# Nanobody variants against a Bacillota 8-oxo-dGTP diphosphatase

The target is 8-oxo-dGTP diphosphatase from Bacillota.

Target sequence: MKSPVTTLCYIEQDDKYLMLHRIKKKNDLNEDKWVGIGGHAEEGESPEDCLLREAMEETGLSLTSYQFRGLVTFVSDKWGTEYMCLYTADGFEGEMIDCNEGCLEWIAKSKIPELNLWTGDLIFFRLLEEKVPFFSLKLRYEGDLLAEWQLNGKDMTGTVLSDEKWKEILDSLKQV

Starting nanobody, numbered sequentially along the chain: EVQLVESGGGLVQAGGSLRLSCVASGIDISSNHMAWYRQPPGNERDWVATIYGFILLTADSVKGRFTVSRDNAKNTLYLQMNSLEPEDTATYYCWDRNNNIWGQGTLVTVSS

Modelled complex:
């Protein structure tokens, strides 16, 4: 498989994100992660075409206000490489549908740290909440372990993300 | 057998500091998603802080005052609590998300 372009969208309402809980059979708890809305771009689609189609297909919602926040390069020794176009959406119309492969739930942003996520998602959640300019984020995994990451091409591997370090990072990003 | 044991709680005056420990046995917590929660008297259990790999998170209510850390050599999770306020009075619990195991808690009482 080549390195596909995908979309990933966090739809916002009332200080919550709409998230999909990937539900697996009871005997495989390791696949029990929470993700955003999204999927693979099809032939001839822009990232926005894919974003709107995937939102309709997965949630039944028509997005009316959204923003391209960054490019996330997801690299996995198990799943390969994806170039994920990361969006947030704060406007939509329609009624949500049921999703057969998982549960859609509105999750308070304050509860995000408690969820079973890919570890690197916590990095871009912080960037999204701080409303930083468009960013490029590489997240490379060995299994579930975040083994390497880069922000705007700068290697950040081994950086402890304390409050003090975040302030330094965010200050540098807001000068762009 | 996996077990988490909290310690370090006690009575402290407002403005003071306290360091909680959570010693793990039966597992290596160095790579685990570990958290501190607290339960104020008569209230629900609230999230306080998380450490997962190199990522450190703290709840807004304690940001800048509380720091989570981990000593891998001692297989121990810490919560450093500074500038304590009476509202911080609660039983503090350690949680290992990977194993879904809770400690039995340690009581912190902050007096004015």
């Amino acid at each position: 498989m080549k390195s596909p372009v995908t979309t990933l969208c966090y739809i916002e309402q009332d200080d919550k994100y709409l998230m999909l809980h990937r539900i697996k059979k009871k005997n495989d708890l390791n696949e029990d992660k929470w993700v955003g809305i999204g999927g693979h771009a099809e032939e001839g689609e822009s990232p926005e075409d894919c974003l709107l189609r995937e939102a309709m297909e997965e949630t039944g919602l028509s997005l009316t206000s959204y923003q391209f926040r960054g490019l996330v390069t997801f690299v996995s020794d198990k799943w390969g490489t994806e170039y994920m176009c990361l969006y947030t959406a704060d406007g939509f119309e329609g009624e949500m549908i049921d999703c057969n492969e998982g549960c859609l739930e509105w999750i308070a942003k304050s509860k995000i740290p408690e969820l079973n996520l890919w570890t690197g998602d916590l990095i871009f959640f912080r960037l999204l909440e701080e409303k930083v300019p468009f960013f490029s984020l590489k997240l490379r995994y060995e299994g579930d372990l975040l083994a390497e990451w880069q922000l705007n091409g700068k290697d950040m591997t081994g950086t402890v993300l304390s409050d003090e370090k975040w302030k330094e990072i965010l200050d540098s990003l807001k000068q762009v | 057998e996996v077990q988490l044991v909290e310690s370090g709680g006690g009575l402290v005056q407002a403005g003071g500091s306290l360091r909680l420990s959570c010693v793990a046995s039966g597992i290596d917590i160095s790579s685990n998603h570990m958290a501190w929660y607290r339960q104020p008297p008569g209230n629900e259990r609230d999230w306080v802080a998380t450490i997962y790999g190199f990522i450190l998170l703290t709840a807004d209510s304690v940001k800048g005052r509380f720091t989570v850390s981990r000593d891998n050599a001692k297989n121990t999770l810490y919560l450093q609590m500074n500038s304590l306020e009476p509202e911080d009075t609660a039983t503090y619990y350690c949680w290992d998300r990977n194993n879904n195991i809770w400690g039995q808690g340690t009581l912190v009482t902050v007096s004015s």

Every structure and outcome here is a computed prediction, not a laboratory measurement.

## Y52F, I55K and R97F

In the starting binder, the first baseline, Y52 hydrogen-bonds to target T119, and I55 rests against T119 and L122. Binder R97 hydrogen-bonds to the target backbone at E114 and touches L115. Given these three mutations, the model expects greatly diminished binding. No reliable pose emerges. Lost hydrogen bonds and a charge beside the target's leucine are both plausible causes.

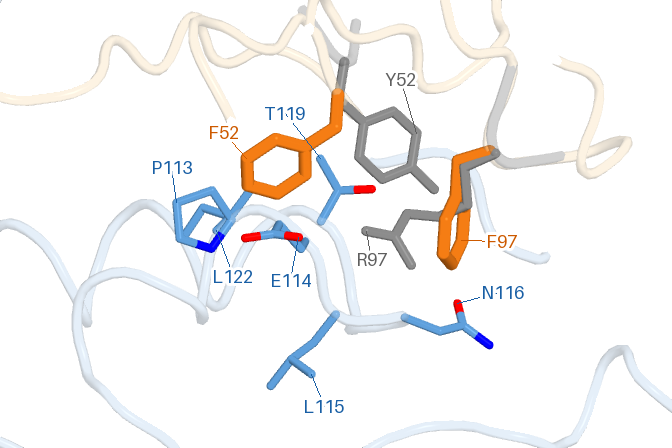
R97F and Y52F near target E114, L115 and T119, laid onto the earlier pose, with old side chains gray, new ones orange and target residues blue. Each close-up shows one of several predicted models, with close polar atoms joined by dashes; only those that persist from model to model count as bonds in the text.

## Y52Q, L56V and R97K

Binder Y52 and R97 bond to target T119 and E114, while L56 lies against target V160 and S162. On evaluation, this variant is predicted to bind more weakly than the baseline. Its placement is uncertain. Lysine preserves arginine's charge but not its broad hydrogen-bonding group, which may matter, as may the smaller side chains at 52 and 56.

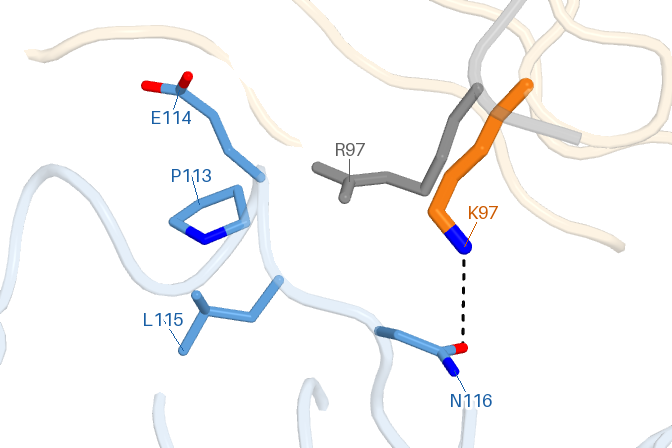
R97K near target E114, L115 and N116.

## L57Q and R97K

Binder L57 sits against target P113 and L122, and R97 reaches the target backbone at E114. The predicted binding outlook for this pair is strongly negative. The model cannot settle on a complex. Polar glutamine probably suits the proline and leucine poorly, though the lysine may share responsibility.

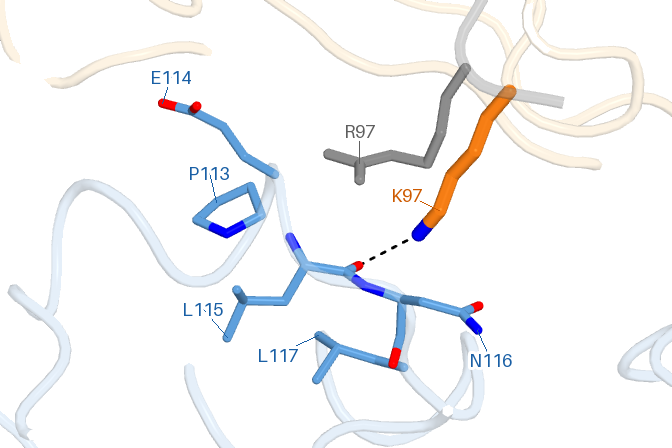
R97K beside the target loop from P113 to L117.

## Y52W and F54N

Binder Y52 bonds to target T119. F54 touches target L146, W149, T159 and L161, and forms a backbone hydrogen bond with L161. Carrying both mutations, the nanobody is probably a stronger binder, and it becomes the baseline.

W52 keeps the bond to T119 and also covers target L117 and L122. N54 gives up the contacts with L146 and W149, lies against T159 and V160, and retains the backbone bond. The larger indole ring plausibly supplies the gain by burying more nonpolar surface, but neither mutation is tested alone.

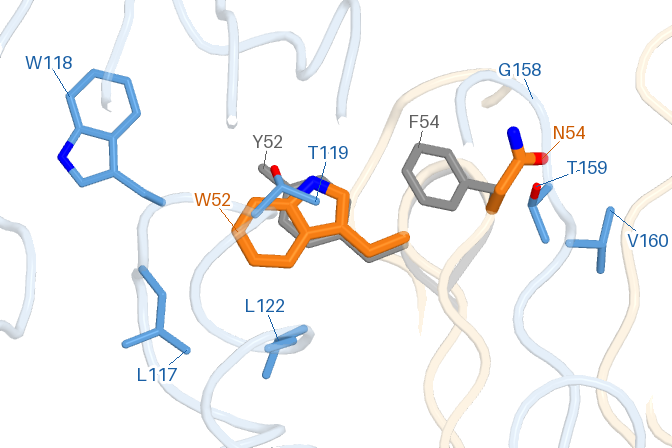
F54N and Y52W near target L117, T119, L122, T159 and V160.

## N32H, T50F and T58I

Binder N32 has no lasting target contact, T50 grazes target P113, and T58 grazes target D163. The binder bearing these mutations is predicted to hold the target far better, and all three are carried forward.

F50 now presses against P113 and E114, whereas H32 and I58 remain peripheral. Binder D46 gains a salt bridge to target K111, although it also nears the like-charged E114, and binder W47 gains a hydrogen bond to the target backbone at S110. Filling the space beside P113 may seat the framework more closely, though credit belongs to the set.

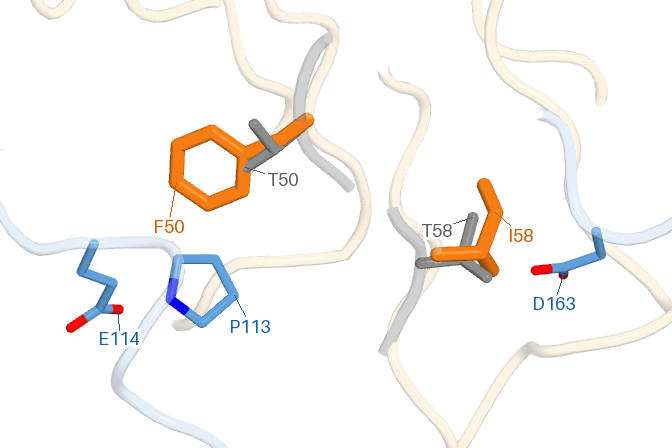
T50F and T58I near target P113, E114 and D163.

## F50L and N99H

Binder F50 contacts target P113 and E114, while N99 makes no persistent contact. In the model's assessment, this variant outperforms the baseline, and so replaces it. L50 touches only P113, and H99 stays uninvolved. The contacts do not explain the gain, but they suggest that position 50 needs no aromatic ring.

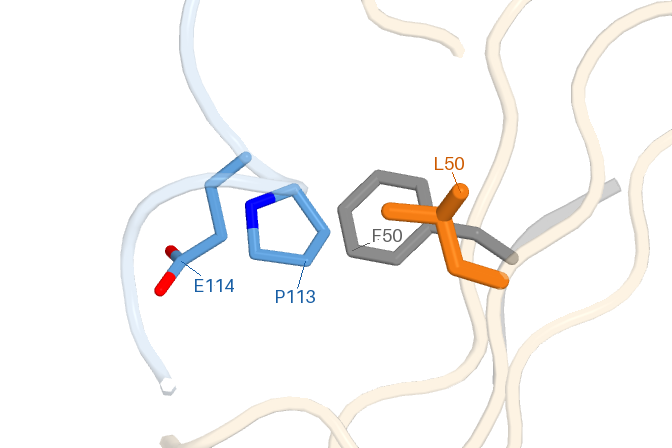
F50L beside target P113 and E114.

## I55K and W95Y

Binder I55 now nestles against target T119, L122 and I123, and W95 only brushes target E114. Given these mutations, much weaker binding is expected. No dependable pose is found, as in the earlier I55K variant. Burying a charge in this largely nonpolar patch is a likely cost, although W95Y may contribute.

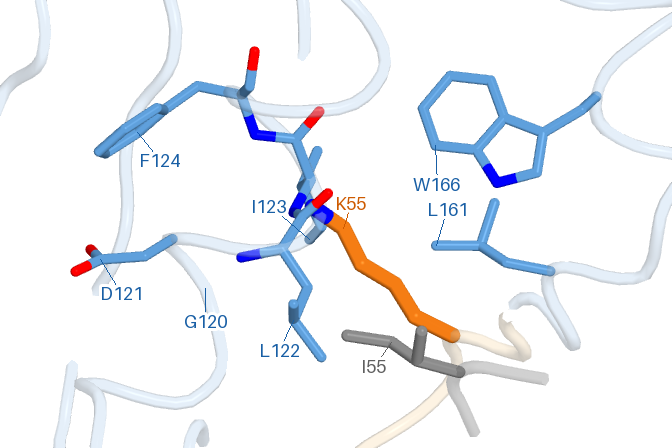
I55K, laid onto the earlier pose, near target L122, I123 and L161.

## L56A and R97N

Binder L56 lies along target V160, L161 and S162, with a backbone hydrogen bond to L161. R97 bonds to the target backbone at E114 and touches L115 and N116. Once evaluated, the variant is predicted to bind far more weakly than the baseline.

A56 keeps only the backbone bond, and N97 loses steady contact. Both side chains appear too short to reach their partners, and a new contact between binder H33 and target E114 does not compensate.

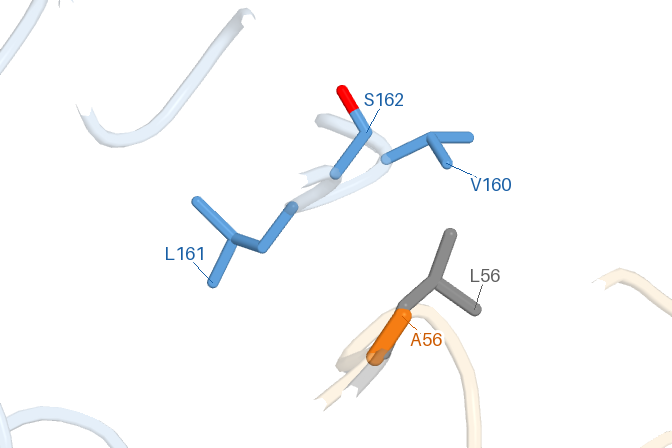
L56A beside target V160, L161 and S162.

## S31K, L56V and R97Y

Binder S31 skims target L145, L56 covers target V160 to S162, and R97 holds the target's E114 to N116 loop. The computed outlook is again strongly negative. No trustworthy pose results. Valine has less reach than leucine and tyrosine lacks arginine's hydrogen-bond donors, so either could be responsible, and the effect of S31K is unresolved.

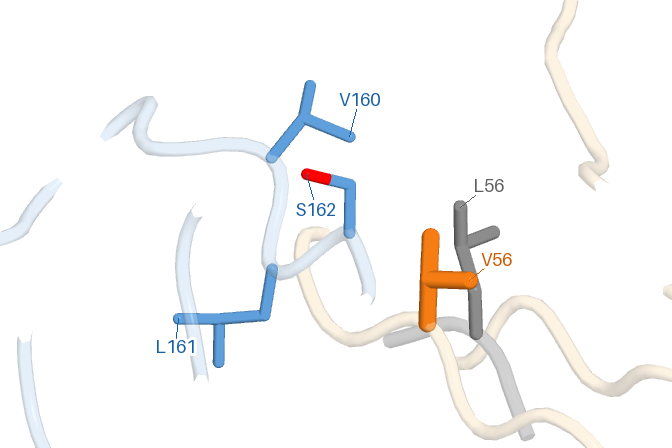
L56V beside target V160, L161 and S162.

## H33Q and R97K

Binder H33 and R97 hydrogen-bond to the target backbone at P113 and E114, respectively. With both replaced, the nanobody is probably a much weaker binder than the baseline.

Q33 bonds to target T119 instead, and K97 to the target backbone at L115. Binder W52 loses its T119 bond and L117 contact, while binder K63 approaches the like-charged target R126. The new bonds seem to come at the expense of the surrounding fit.

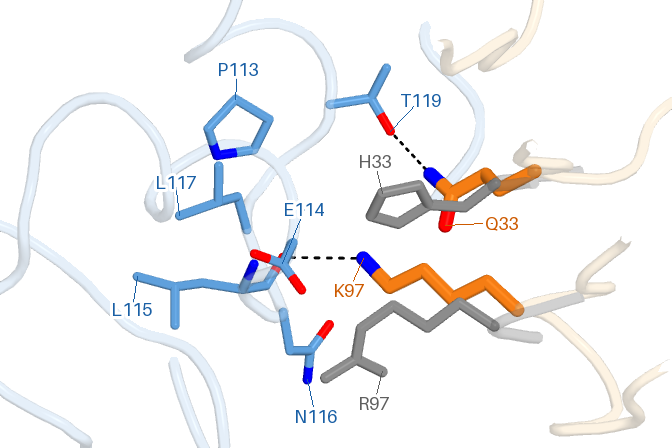
R97K and H33Q near target P113, E114, L115 and T119.

## S31R and L50I

Binder S31 makes only glancing contact with target L145, and L50 rests on target P113. The binder bearing these mutations is predicted to hold about as well as the baseline, which is retained. R31 leans on L145 and I50 still meets P113, while binder I55 loses target I123. These small changes may cancel, or simply matter little.

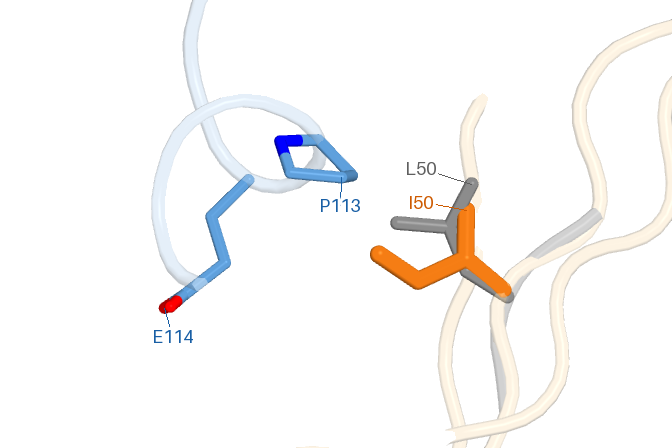
L50I beside target P113 and E114.

## N54D, L56I and I58F

Binder N54 and L56 flank the target's T159 to S162 stretch, each with a backbone bond to L161, and I58 grazes target D163. This variant is predicted to underperform the baseline by a wide margin. Its pose is unresolved. A negative charge at 54 or branching near the backbone at 56 could disturb the pairing, and a bulkier 58 may also interfere.

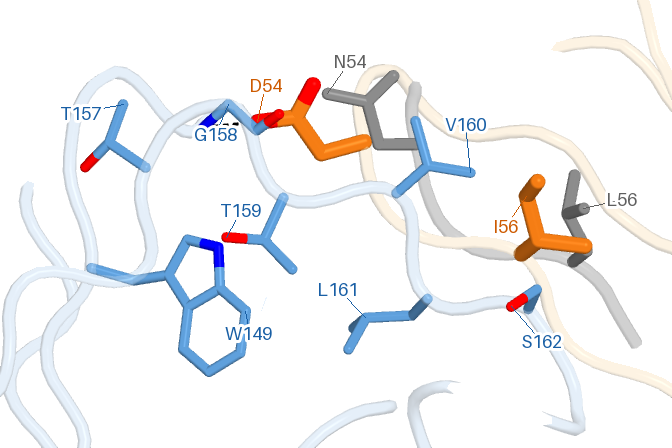
N54D and L56I near target T159, V160, L161 and S162.

## I55V and L57I

Binder I55 touches target T119, L122 and I123, while L57 touches target P113 and L122. Given these conservative mutations, the model expects sharply diminished binding.

V55 reaches only L122, while I57 keeps both partners. Binder H33 and W52 lose their hydrogen bonds to the target, Y37 loses its packing against target E114, and binder K63 nears target R126. Shape therefore seems to matter here as well as hydrophobicity.

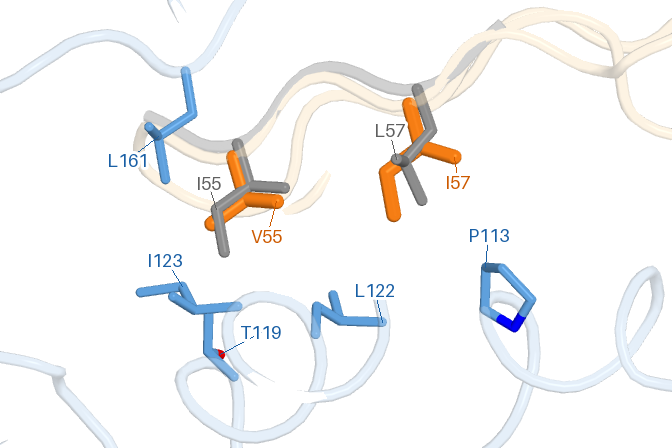
I55V and L57I near target P113, T119, L122 and I123.

## N54T, L57H and I58R

Binder N54 contacts target T159 and V160, L57 contacts target P113 and L122, and I58 brushes target D163. On evaluation, predicted binding is far weaker than the baseline's.

T54 adds contact with target G158 and a bond to the T159 backbone, H57 keeps leucine's partners, and R58 forms a salt bridge with D163. However, binder H33 loses its bond to P113, and binder Y37 lets go of target E114. The local gains apparently cannot offset these losses.

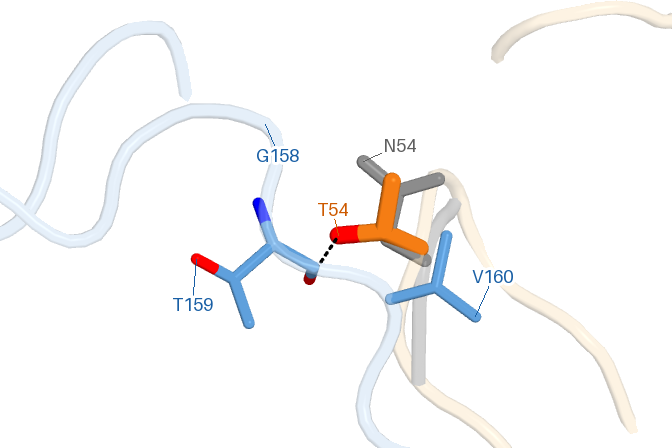
N54T beside target G158, T159 and V160.

## W52M, N54L and R97W

Binder W52 covers target L117, T119 and L122, N54 adjoins target T159 and V160, and R97 bonds to the target backbone at E114. The predicted outlook for this combination is very poor. No convincing complex forms. Methionine cannot donate the indole's hydrogen bond, and tryptophan is a poor mimic of arginine, so two anchors may be lost together.

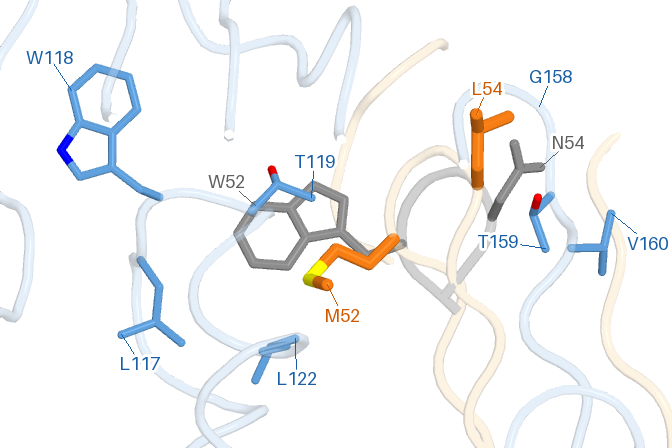
N54L and W52M near target L117, T119, L122, T159 and V160.

## L50I and N54R

Binder L50 touches target P113, and N54 touches target T159 and V160. Carrying these mutations, the nanobody probably binds much like the baseline, which stays in place. I50 preserves the proline contact, R54 lies against target G158 and T159, and binder H33 gains contact with target E114. The backbone bond from 54 to target L161 survives, which may explain why so different a side chain is tolerated.

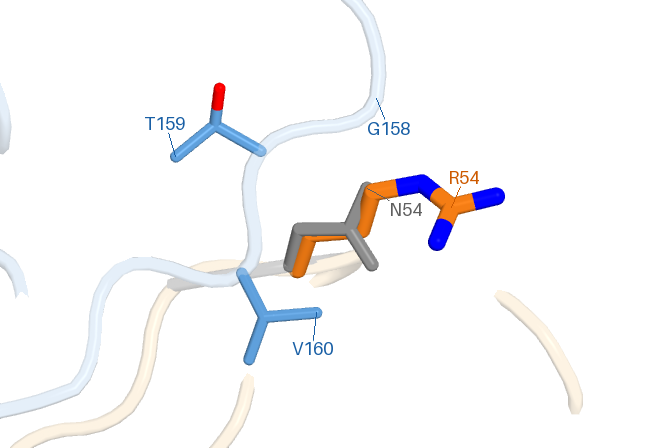
N54R beside target G158, T159 and V160.

## W52K and L57F

Binder W52 covers target L117 and L122 and bonds to T119, while L57 meets target P113 and L122. The binder bearing this pair is expected to hold far less well than the baseline.

K52 still touches T119 and L122, but its hydrogen bond goes to the L117 backbone. F57 keeps leucine's partners, and binder Y37 loses its packing against target E114. A flexible, charged chain probably replaces the indole poorly, and the larger 57 may shift the binder.

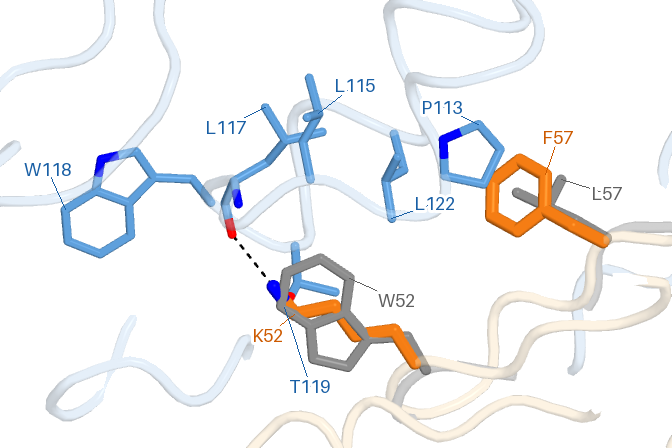
W52K and L57F near target P113, L117, T119 and L122.

## What this target asks of a binder

The best design carries N32H, T50L, Y52W, F54N, T58I and N99H. It has a confidently modelled interface and is predicted to bind far better than the starting nanobody.

Final sequence: EVQLVESGGGLVQAGGSLRLSCVASGIDISSHHMAWYRQPPGNERDWVALIWGNILLIADSVKGRFTVSRDNAKNTLYLQMNSLEPEDTATYYCWDRNHNIWGQGTLVTVSS

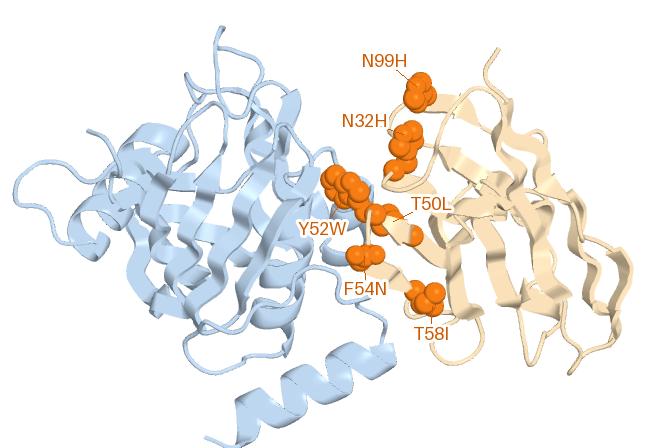
The final complex, with the target pale blue, the binder pale orange and side chains that differ from the start as orange spheres.

The predictions favor a closely fitted, largely nonpolar CDR2. Binder W52, I55 and L57 surround target L122, with the tryptophan also bonding to T119, and leucine or isoleucine at 50 covers target P113. Binder positions 54 and 56 pair through their backbones with target L161. Asparagine or arginine serves at 54, while leucine is preferred at 56.

They also favor keeping the polar anchors: binder H33 and R97 on the target backbone at P113 and E114, Y37 on E114, W47 on S110, and D46 opposite K111.

The changes to avoid are replacing R97, even with lysine, putting lysine at 52 or 55, and reshaping the side chains at 55 to 57. Each appears only alongside other mutations, so individual blame remains an inference. In these models, a new hydrogen bond or salt bridge is a poor trade when the existing anchors slip.